We start with an antibody Fv modelled against a bacterial glyoxalase, lying across the target's strands and reaching a neighbouring helix.

The target sequence: MEKLNQVMLYVDDVEKAKAFWTETLEFVVVSETPLAEDYVAVEVSPTKDAETSLTIMAKEFIEKYSPEVNLGTPSLMFKEKNFDALYSKLNDLGLTGHDIVEMNGQRVFNFQDGQGNYFAVSD

The starting design: VH: EVQLLESGPGLVKPSQTLSLTCTVSGGSISYIGYLWSWIRQHPGKGLEWIGYILPFGYAFYNPSLKSRVAMSVDTSKNQFSLTLSSVTAADTAVYYCARLFVSQLLGPIWGQGTLVTVSS VL: DIQMTQSPSSLSASVGDRVTIACRASQSISNFLNWYQQKPGKAPKLLIYAADFLESGVPSRFSGSGSGTDFTLTISSVRPEDFATYFCQQTSGSSRTFGQGTKVDIK

In silico complex, binder last:
Amino acid sequence: MEKLNQVMLYVDDVEKAKAFWTETLEFVVVSETPLAEDYVAVEVSPTKDAETSLTIMAKEFIEKYSPEVNLGTPSLMFKEKNFDALYSKLNDLGLTGHDIVEMNGQRVFNFQDGQGNYFAVSD
Amino acid sequence: EVQLLESGPGLVKPSQTLSLTCTVSGGSISYIGYLWSWIRQHPGKGLEWIGYILPFGYAFYNPSLKSRVAMSVDTSKNQFSLTLSSVTAADTAVYYCARLFVSQLLGPIWGQGTLVTVSS
Amino acid sequence: DIQMTQSPSSLSASVGDRVTIACRASQSISNFLNWYQQKPGKAPKLLIYAADFLESGVPSRFSGSGSGTDFTLTISSVRPEDFATYFCQQTSGSSRTFGQGTKVDIK
Repeated sequence: MEKLNQVMLYVDDVEKAKAFWTETLEFVVVSETPLAEDYVAVEVSPTKDAETSLTIMAKEFIEKYSPEVNLGTPSLMFKEKNFDALYSKLNDLGLTGHDIVEMNGQRVFNFQDGQGNYFAVSD
Repeated sequence: EVQLLESGPGLVKPSQTLSLTCTVSGGSISYIGYLWSWIRQHPGKGLEWIGYILPFGYAFYNPSLKSRVAMSVDTSKNQFSLTLSSVTAADTAVYYCARLFVSQLLGPIWGQGTLVTVSS
Repeated sequence: DIQMTQSPSSLSASVGDRVTIACRASQSISNFLNWYQQKPGKAPKLLIYAADFLESGVPSRFSGSGSGTDFTLTISSVRPEDFATYFCQQTSGSSRTFGQGTKVDIK
């Protein structure tokens, strides 16, 4: 294995997740793939040079068509150059726990996507 | 290493049904994020997307072919298939099967292609 | 149904030339546009996805630009291995329509 290509993120509402990752976090939509009925897989990437992207899919779709899949949110940590600006933006939206902490020489905070999924950012 | 191989008759008579099967080796057909696709290329011309099918059997087809095309998946044989009814000489092409994924970071895997000629 | 039109249909270039290929969609497809390279007897190879994202392993002399309806593939300095046919493909929705192709020949 040479690199991590893709992480699947399962959410209750794909359109809300798309808006959060693209509008709030400024990720780029890379693809949208119809899957069945009205379900769509939405791929987002933080930058053009990113080695890893997120594919967002509805929990309901997975429950229906692939019920063996674990729907739990993976523990992801993102790196951010504009750490303090991102913290302030997310904090003003009520999506942080007001806790920047120092871990192993790096600053870290957690945020949520508005649907009960939690992630971390480091500087 | 995942490989895709098209199989089926190389010659089909007009008004008959073209049938092709893609056999997948080195990987499972059943992973939910894969899109099992057919593409054709007419002699000396460009590529035409035919459709893709999900592992559980839901398919999307090119609207220009939708009335004549059907796809299926046989997970027990690790295969997916294409039928195209009422063929004419205009359906002569190299037919490719391909594995696509819901992420563009996992690049497509193509079969080698098989020429199907529609001729009397 | 979304139609994709490429121009030119063919062109000749010398090694070292800058080559530009255009692709136009019949309606807005946002950034959902792929570019492929195809050599005779081979399956197409993905070069660019999402209009300007470079596929892994593709040389940096390839670049893409555009959004909406007008898109461009650029080869900044053509090499001998770049003489091939190039296709755009829209990936907006379930329809995955290709352009008719642009053949790039050595001058």

Every structure here is a model, and every verdict on binding is predicted from it rather than measured. Antibody residues carry VH or VL and are numbered sequentially along each chain; residues without that label are the target's.

CDR-H3, from VH Phe101 to VH Leu105, lies against the strands and hydrogen bonds to Gln6, Ser31, Glu43 and Ser53. VH Ile32 meets the helix at Phe61 and Ile62, CDR-H2 covers Pro34 through Glu37, and VL aromatics gather around Val30. A script chooses substitutions, and each mutant is built on the running best and compared with it.

## Mutant 1

VH Ile32 to Val, VH Tyr58 to Met and VL Ser56 to Tyr together come out far behind in the prediction. Valine has less reach toward Phe61 and Ile62, and methionine lacks tyrosine's hydroxyl for bonding to the Glu37 backbone. The mutant cannot be placed reliably, so these reasons are inferences.

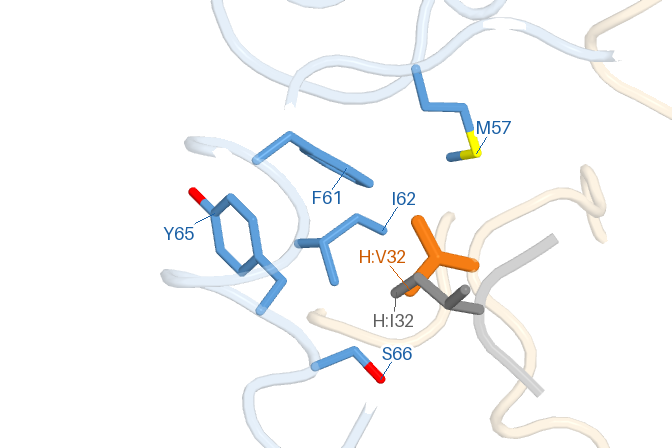
VH Ile32 to Val is overlaid on the earlier pose near Phe61, Ile62 and Ser66, with the old side chain gray, the new orange and the target blue. These views use one predicted model apiece and draw its polar contacts as dashes; the text goes by what most predictions agree on, which may be fewer bonds.

## Mutant 2

With VH Gln104 to Gly and VL Arg96 to Trp, we expect a much weaker binder. The glutamine rests against Val30 and Ser31, its backbone bonded to Glu43. No dependable pose emerges; glycine may loosen the loop, or tryptophan may crowd Pro34.

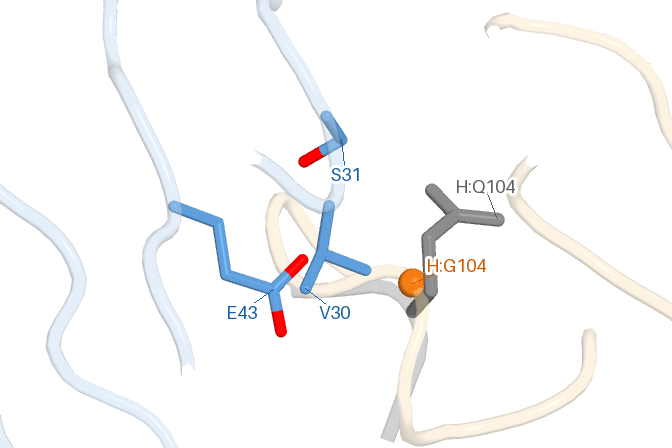
VH Gln104 to Gly is shown with Val30, Ser31 and Glu43.

## Mutant 3

Next come VH Phe60 to Lys, VH Val102 to Ile and VH Ser103 to Val, which the calculation strongly disfavors. The new geometry is uncertain, but lysine replaces a ring covering Pro34 and Leu35, and valine cannot reproduce serine's hydrogen bonds to Gln6, Glu43 and Ser53.

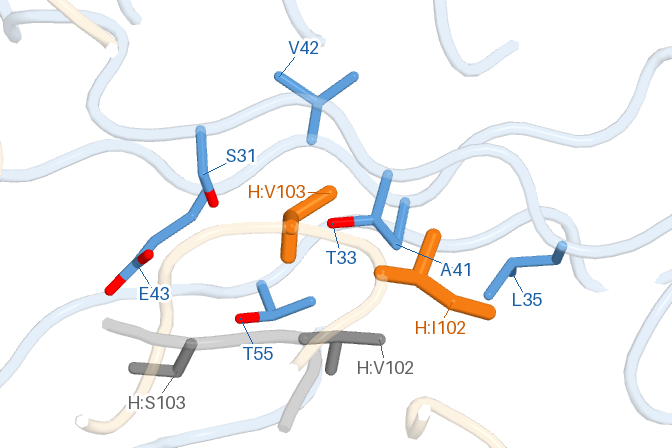
VH Val102 to Ile and VH Ser103 to Val are overlaid on the earlier pose near Ala41, Glu43 and Thr55.

## Mutant 4

Pairing VH Tyr31 to Met with VL Gly93 to Tyr is predicted to be very harmful. The original tyrosine only grazes Met8, and the glycine Glu32 and Pro34. Such faint contacts do not explain the result.

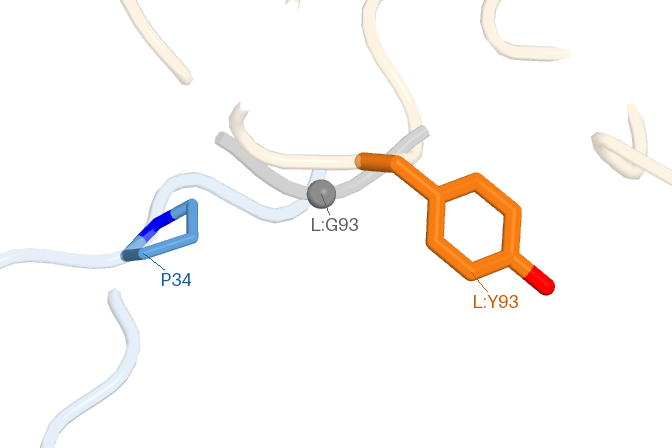
VL Gly93 to Tyr is overlaid on the earlier pose beside Pro34.

## Mutant 5

Now take VH Ile32 to Phe, VH Gln104 to Leu and VH Leu105 to Arg. This mutant comes out ahead in the prediction, and all three substitutions enter the running best.

Phenylalanine gives up Phe61, keeps Ile62 and Ser66, and reaches Met8, Met57 and Val69, a hydrophobic patch suited to a broad ring. VH Leu104 preserves glutamine's contacts. Where VH Leu105 simply leans on Thr52 and Ser53, arginine hydrogen bonds to Ser45 and the backbone of Ala50 and Glu51. These gains plausibly outweigh the bonds VH Ser103 loses to Gln6 and Ser53, though we cannot credit any one substitution.

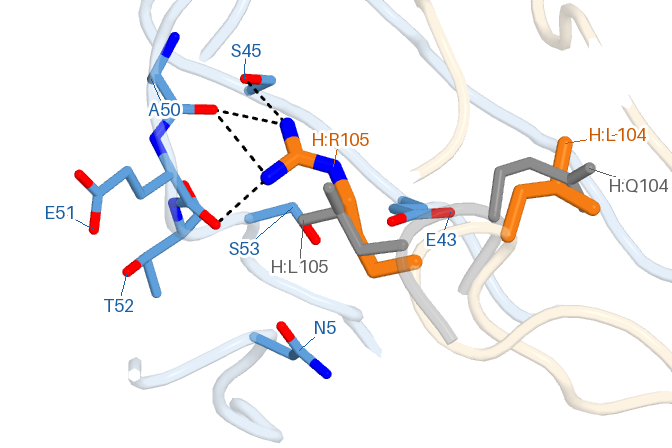
VH Leu105 to Arg and VH Gln104 to Leu are shown with Glu43, Ser45, Ala50 and Glu51.

## Mutant 6

VH Phe60 to Met, VL Tyr49 to Val and VL Arg96 to Tyr are heavily disfavored by the calculation. Rings that cover Pro34, Leu35 and Val30 give way to smaller side chains. Lost packing is a reasonable guess, with no trustworthy pose to check.

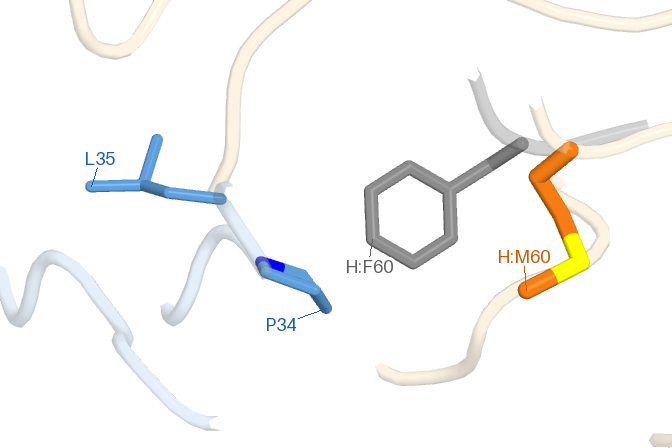
VH Phe60 to Met is overlaid on the earlier pose by Pro34 and Leu35.

## Mutant 7

Combining VH Phe32 to Leu, VL Phe53 to Leu and VL Arg96 to Asn is expected to give a far weaker binder. The VH ring spans the patch around Met57, and the VL ring lies over Val28 and Val30. Leucine may cover too little of either, although its placement is unresolved.

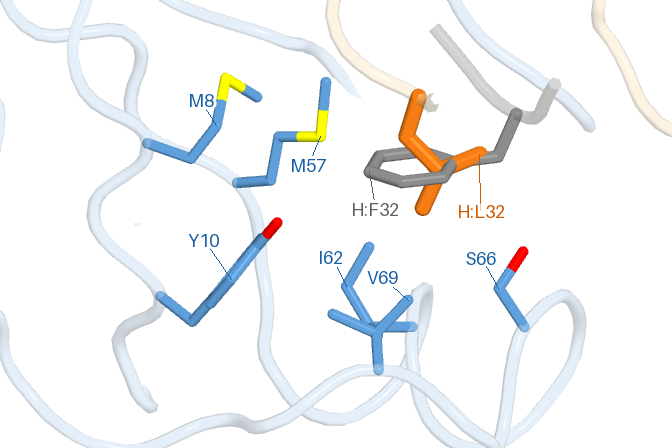
VH Phe32 to Leu is shown among Met8, Met57, Ile62 and Val69.

## Mutant 8

With VH Leu35 to Thr, VH Tyr58 to Gly and VH Val102 to Gln, the design falls far behind in the prediction. Side chains meeting Thr33 and Ala36 shrink or vanish, and a longer, polar glutamine replaces valine beside Ala41 and Thr55. Any of these could matter, and the model settles on no clear arrangement.

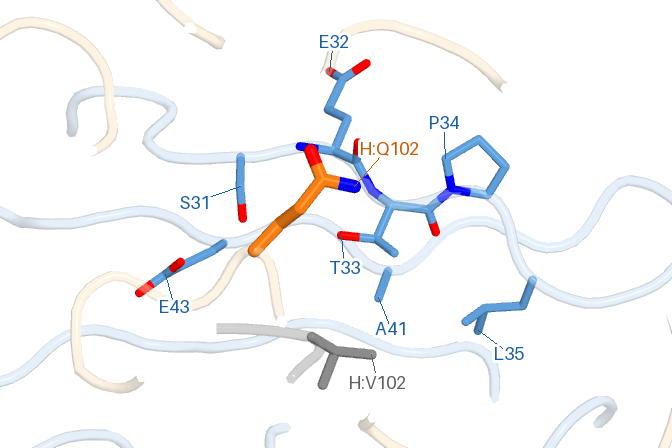
VH Val102 to Gln is overlaid on the earlier pose near Ser31, Thr33 and Ala41.

## Mutant 9

Within CDR-H3, VH Leu104 to Gly, VH Arg105 to Ser and VH Leu106 to Tyr are predicted to do great harm. Without a reliable structure, we can only infer that glycine sacrifices contact with Val30 and Ser31, while serine falls short of arginine's partners.

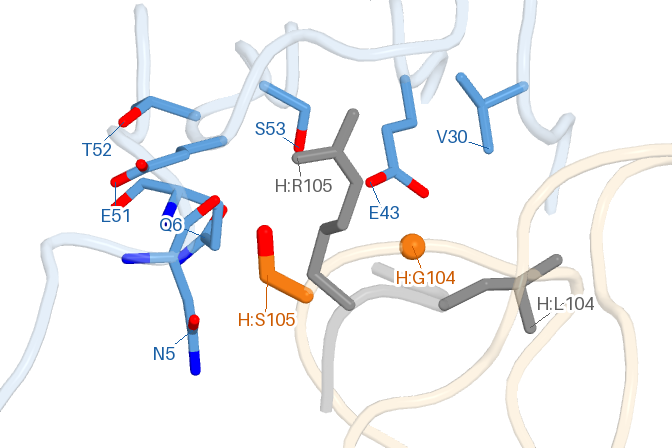
VH Arg105 to Ser and VH Leu104 to Gly are overlaid on the earlier pose near Asn5, Val30 and Glu43.

## Mutant 10

In the same loop, VH Phe101 to His with VH Leu106 to Ser is favored by the calculation and becomes the running best.

Histidine trades phenylalanine's packing against Gln6 and Met8 for a hydrogen bond to Gln6. Serine, replacing a leucine with no lasting contact, bonds to Asn5 and Gln6. These target amides both donate and accept hydrogen bonds, which may explain why the polar pair suits them. The neighbours adjust too: VH Ser103 switches its bond from Glu43 to Thr55, and the VH Arg105 backbone picks up Glu43.

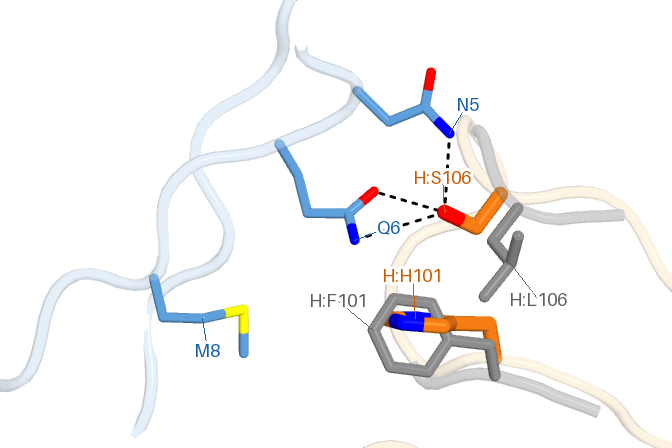
VH Phe101 to His and VH Leu106 to Ser are shown with Asn5, Gln6 and Met8.

## Mutant 11

VH Leu104 to Gln and VH Arg105 to Leu restore two starting residues, and the mutant comes out behind in the prediction. Glutamine keeps the backbone bond to Glu43, but leucine loses arginine's hydrogen bonds, while VH His101 and VH Ser106 lose theirs to Gln6. This suggests the replaced pair helps organize the loop's polar network.

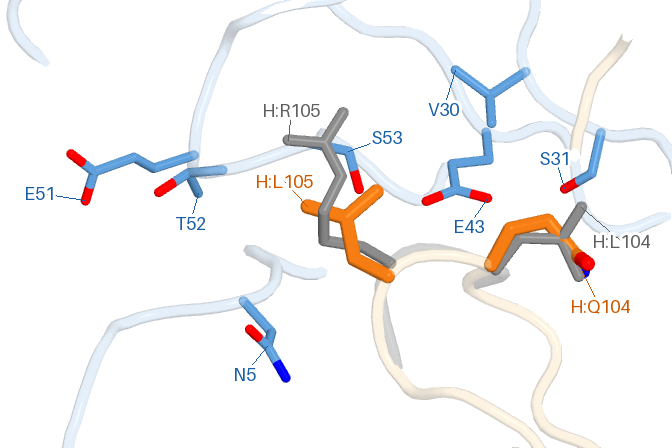
VH Arg105 to Leu and VH Leu104 to Gln are shown with Asn5, Ser31, Glu43 and Glu51.

## Mutant 12

For VH Ser103 to Leu, VH Arg105 to Ser and VL Gly93 to Tyr, the expectation is much weaker binding. The pose is undetermined, but losing the hydroxyl that bonds to Thr55 and arginine's reach toward Ser45 could both contribute.

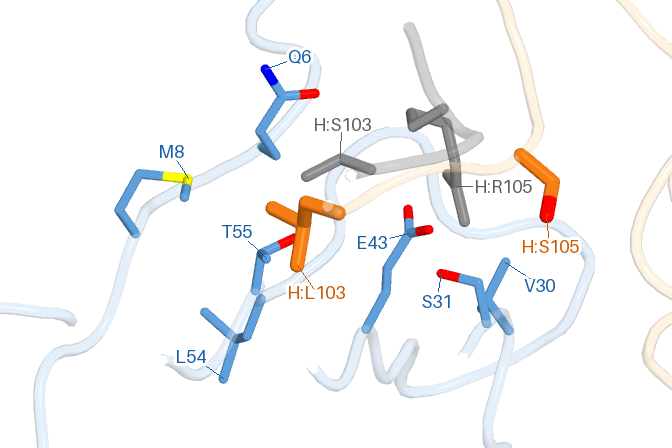
VH Ser103 to Leu and VH Arg105 to Ser are overlaid on the earlier pose near Gln6, Glu43 and Thr55.

## Mutant 13

VH Tyr58 to Thr plus VH Leu104 to Tyr is disfavored by the calculation. Threonine retains Ala36 but loses Glu37, including the hydrogen bond to its backbone. The new tyrosine adds contact with Val30, yet nearby bonds rearrange and VH Ser106 loses its bond to Asn5. Either site could be responsible.

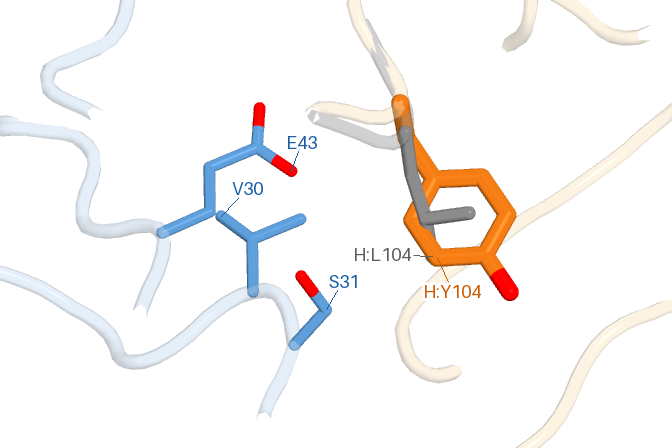
VH Leu104 to Tyr is shown with Val30, Ser31 and Glu43.

## Mutant 14

Together, VH Phe32 to Met and VL Ala50 to Leu are predicted to be severely harmful. Flexible methionine may fill the space by Tyr10, Met57 and Ile62 less well than the ring, and leucine may crowd Val30 where alanine fits. No firm pose confirms either idea.

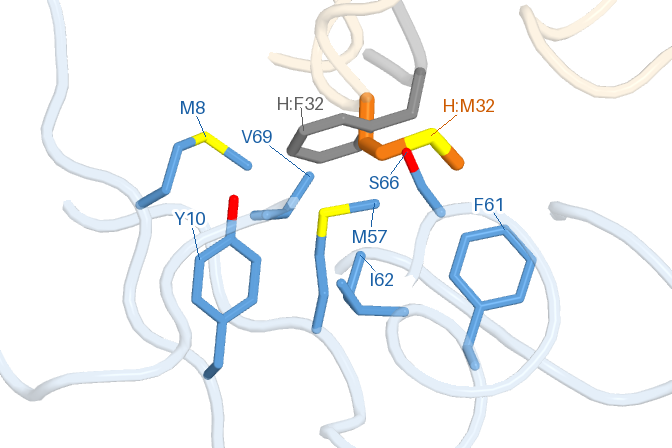
VH Phe32 to Met is shown among Tyr10, Met57, Ile62 and Val69.

## Mutant 15

With VH Arg105 to Lys and VL Gly93 to Leu, a weaker binder is expected. Lysine keeps the charge and the bonds to Glu43 and Ala50, but loses those to Ser45 and Glu51, hinting that arginine's branched head matters. The leucine finds no steady contact, though it may share the blame.

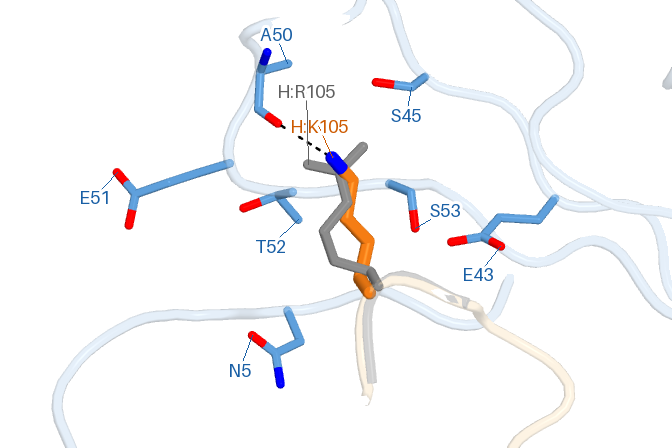
VH Arg105 to Lys is shown with Glu43, Ser45, Ala50 and Glu51.

## Mutant 16

VH Leu104 to Gly and VH Arg105 to Ser, now alongside VH Ser106, land far behind in the prediction, without a credible pose. So this pair is costly even without the tyrosine of mutant 9, perhaps through a looser backbone at Glu43 and lost bonds around Ala50.

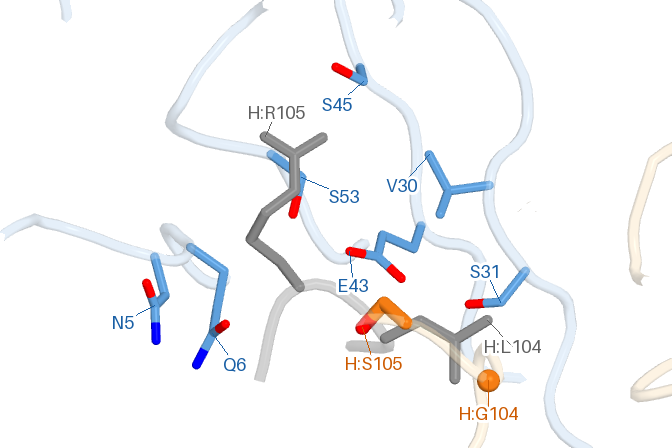
VH Arg105 to Ser and VH Leu104 to Gly are overlaid on the earlier pose near Ser31, Glu43 and Ser45.

## Mutant 17

VH Leu54 to Ile, VH Ser106 to Asn and VL Ser56 to Thr are jointly predicted to be harmful. Asparagine still bonds to Asn5 and Gln6, and threonine to Lys3. However, isoleucine loses Phe61, VH Phe32 leaves Ser66, and VH His101 drops its bond to Gln6, so several small shifts may add up.

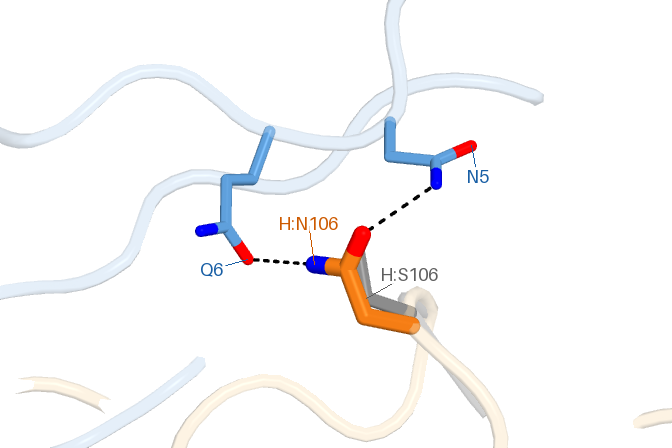
VH Ser106 to Asn is shown with Asn5 and Gln6.

## What the predictions favor

The best design overall is mutant 10, far ahead of the start in the prediction. It carries VH Ile32 to Phe, VH Phe101 to His, VH Gln104 to Leu, VH Leu105 to Arg and VH Leu106 to Ser.

Its sequence: VH: EVQLLESGPGLVKPSQTLSLTCTVSGGSISYFGYLWSWIRQHPGKGLEWIGYILPFGYAFYNPSLKSRVAMSVDTSKNQFSLTLSSVTAADTAVYYCARLHVSLRSGPIWGQGTLVTVSS VL: DIQMTQSPSSLSASVGDRVTIACRASQSISNFLNWYQQKPGKAPKLLIYAADFLESGVPSRFSGSGSGTDFTLTISSVRPEDFATYFCQQTSGSSRTFGQGTKVDIK

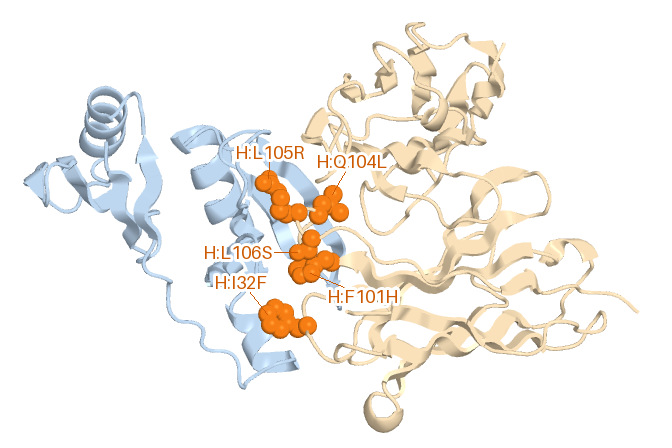
The final complex shows the target in pale blue and the binder in pale orange, with side chains that differ from the start as orange spheres.

Because substitutions always come in groups, the preference at each position is an inference. On the hydrophobic surfaces, the predictions favor broad rings: VH Phe32 by Met57 and Ile62, VH Tyr58 and VH Phe60 along Pro34 through Glu37, and VL Tyr49 and VL Phe53 around Val30.

In CDR-H3 they favor compact residues at VH 102 and 103, a backbone bond from VH Leu104 to Glu43, and polar side chains facing polar partners. VH His101 and VH Ser106 serve the Asn5 and Gln6 patch, while VH Arg105 reaches Ser45 and the backbone of Ala50 and Glu51.

The combinations they disfavor shrink those rings, put glycine at VH 104, shorten the arginine, or add bulk at VH 102, VH 103, VL 50 or VL 93.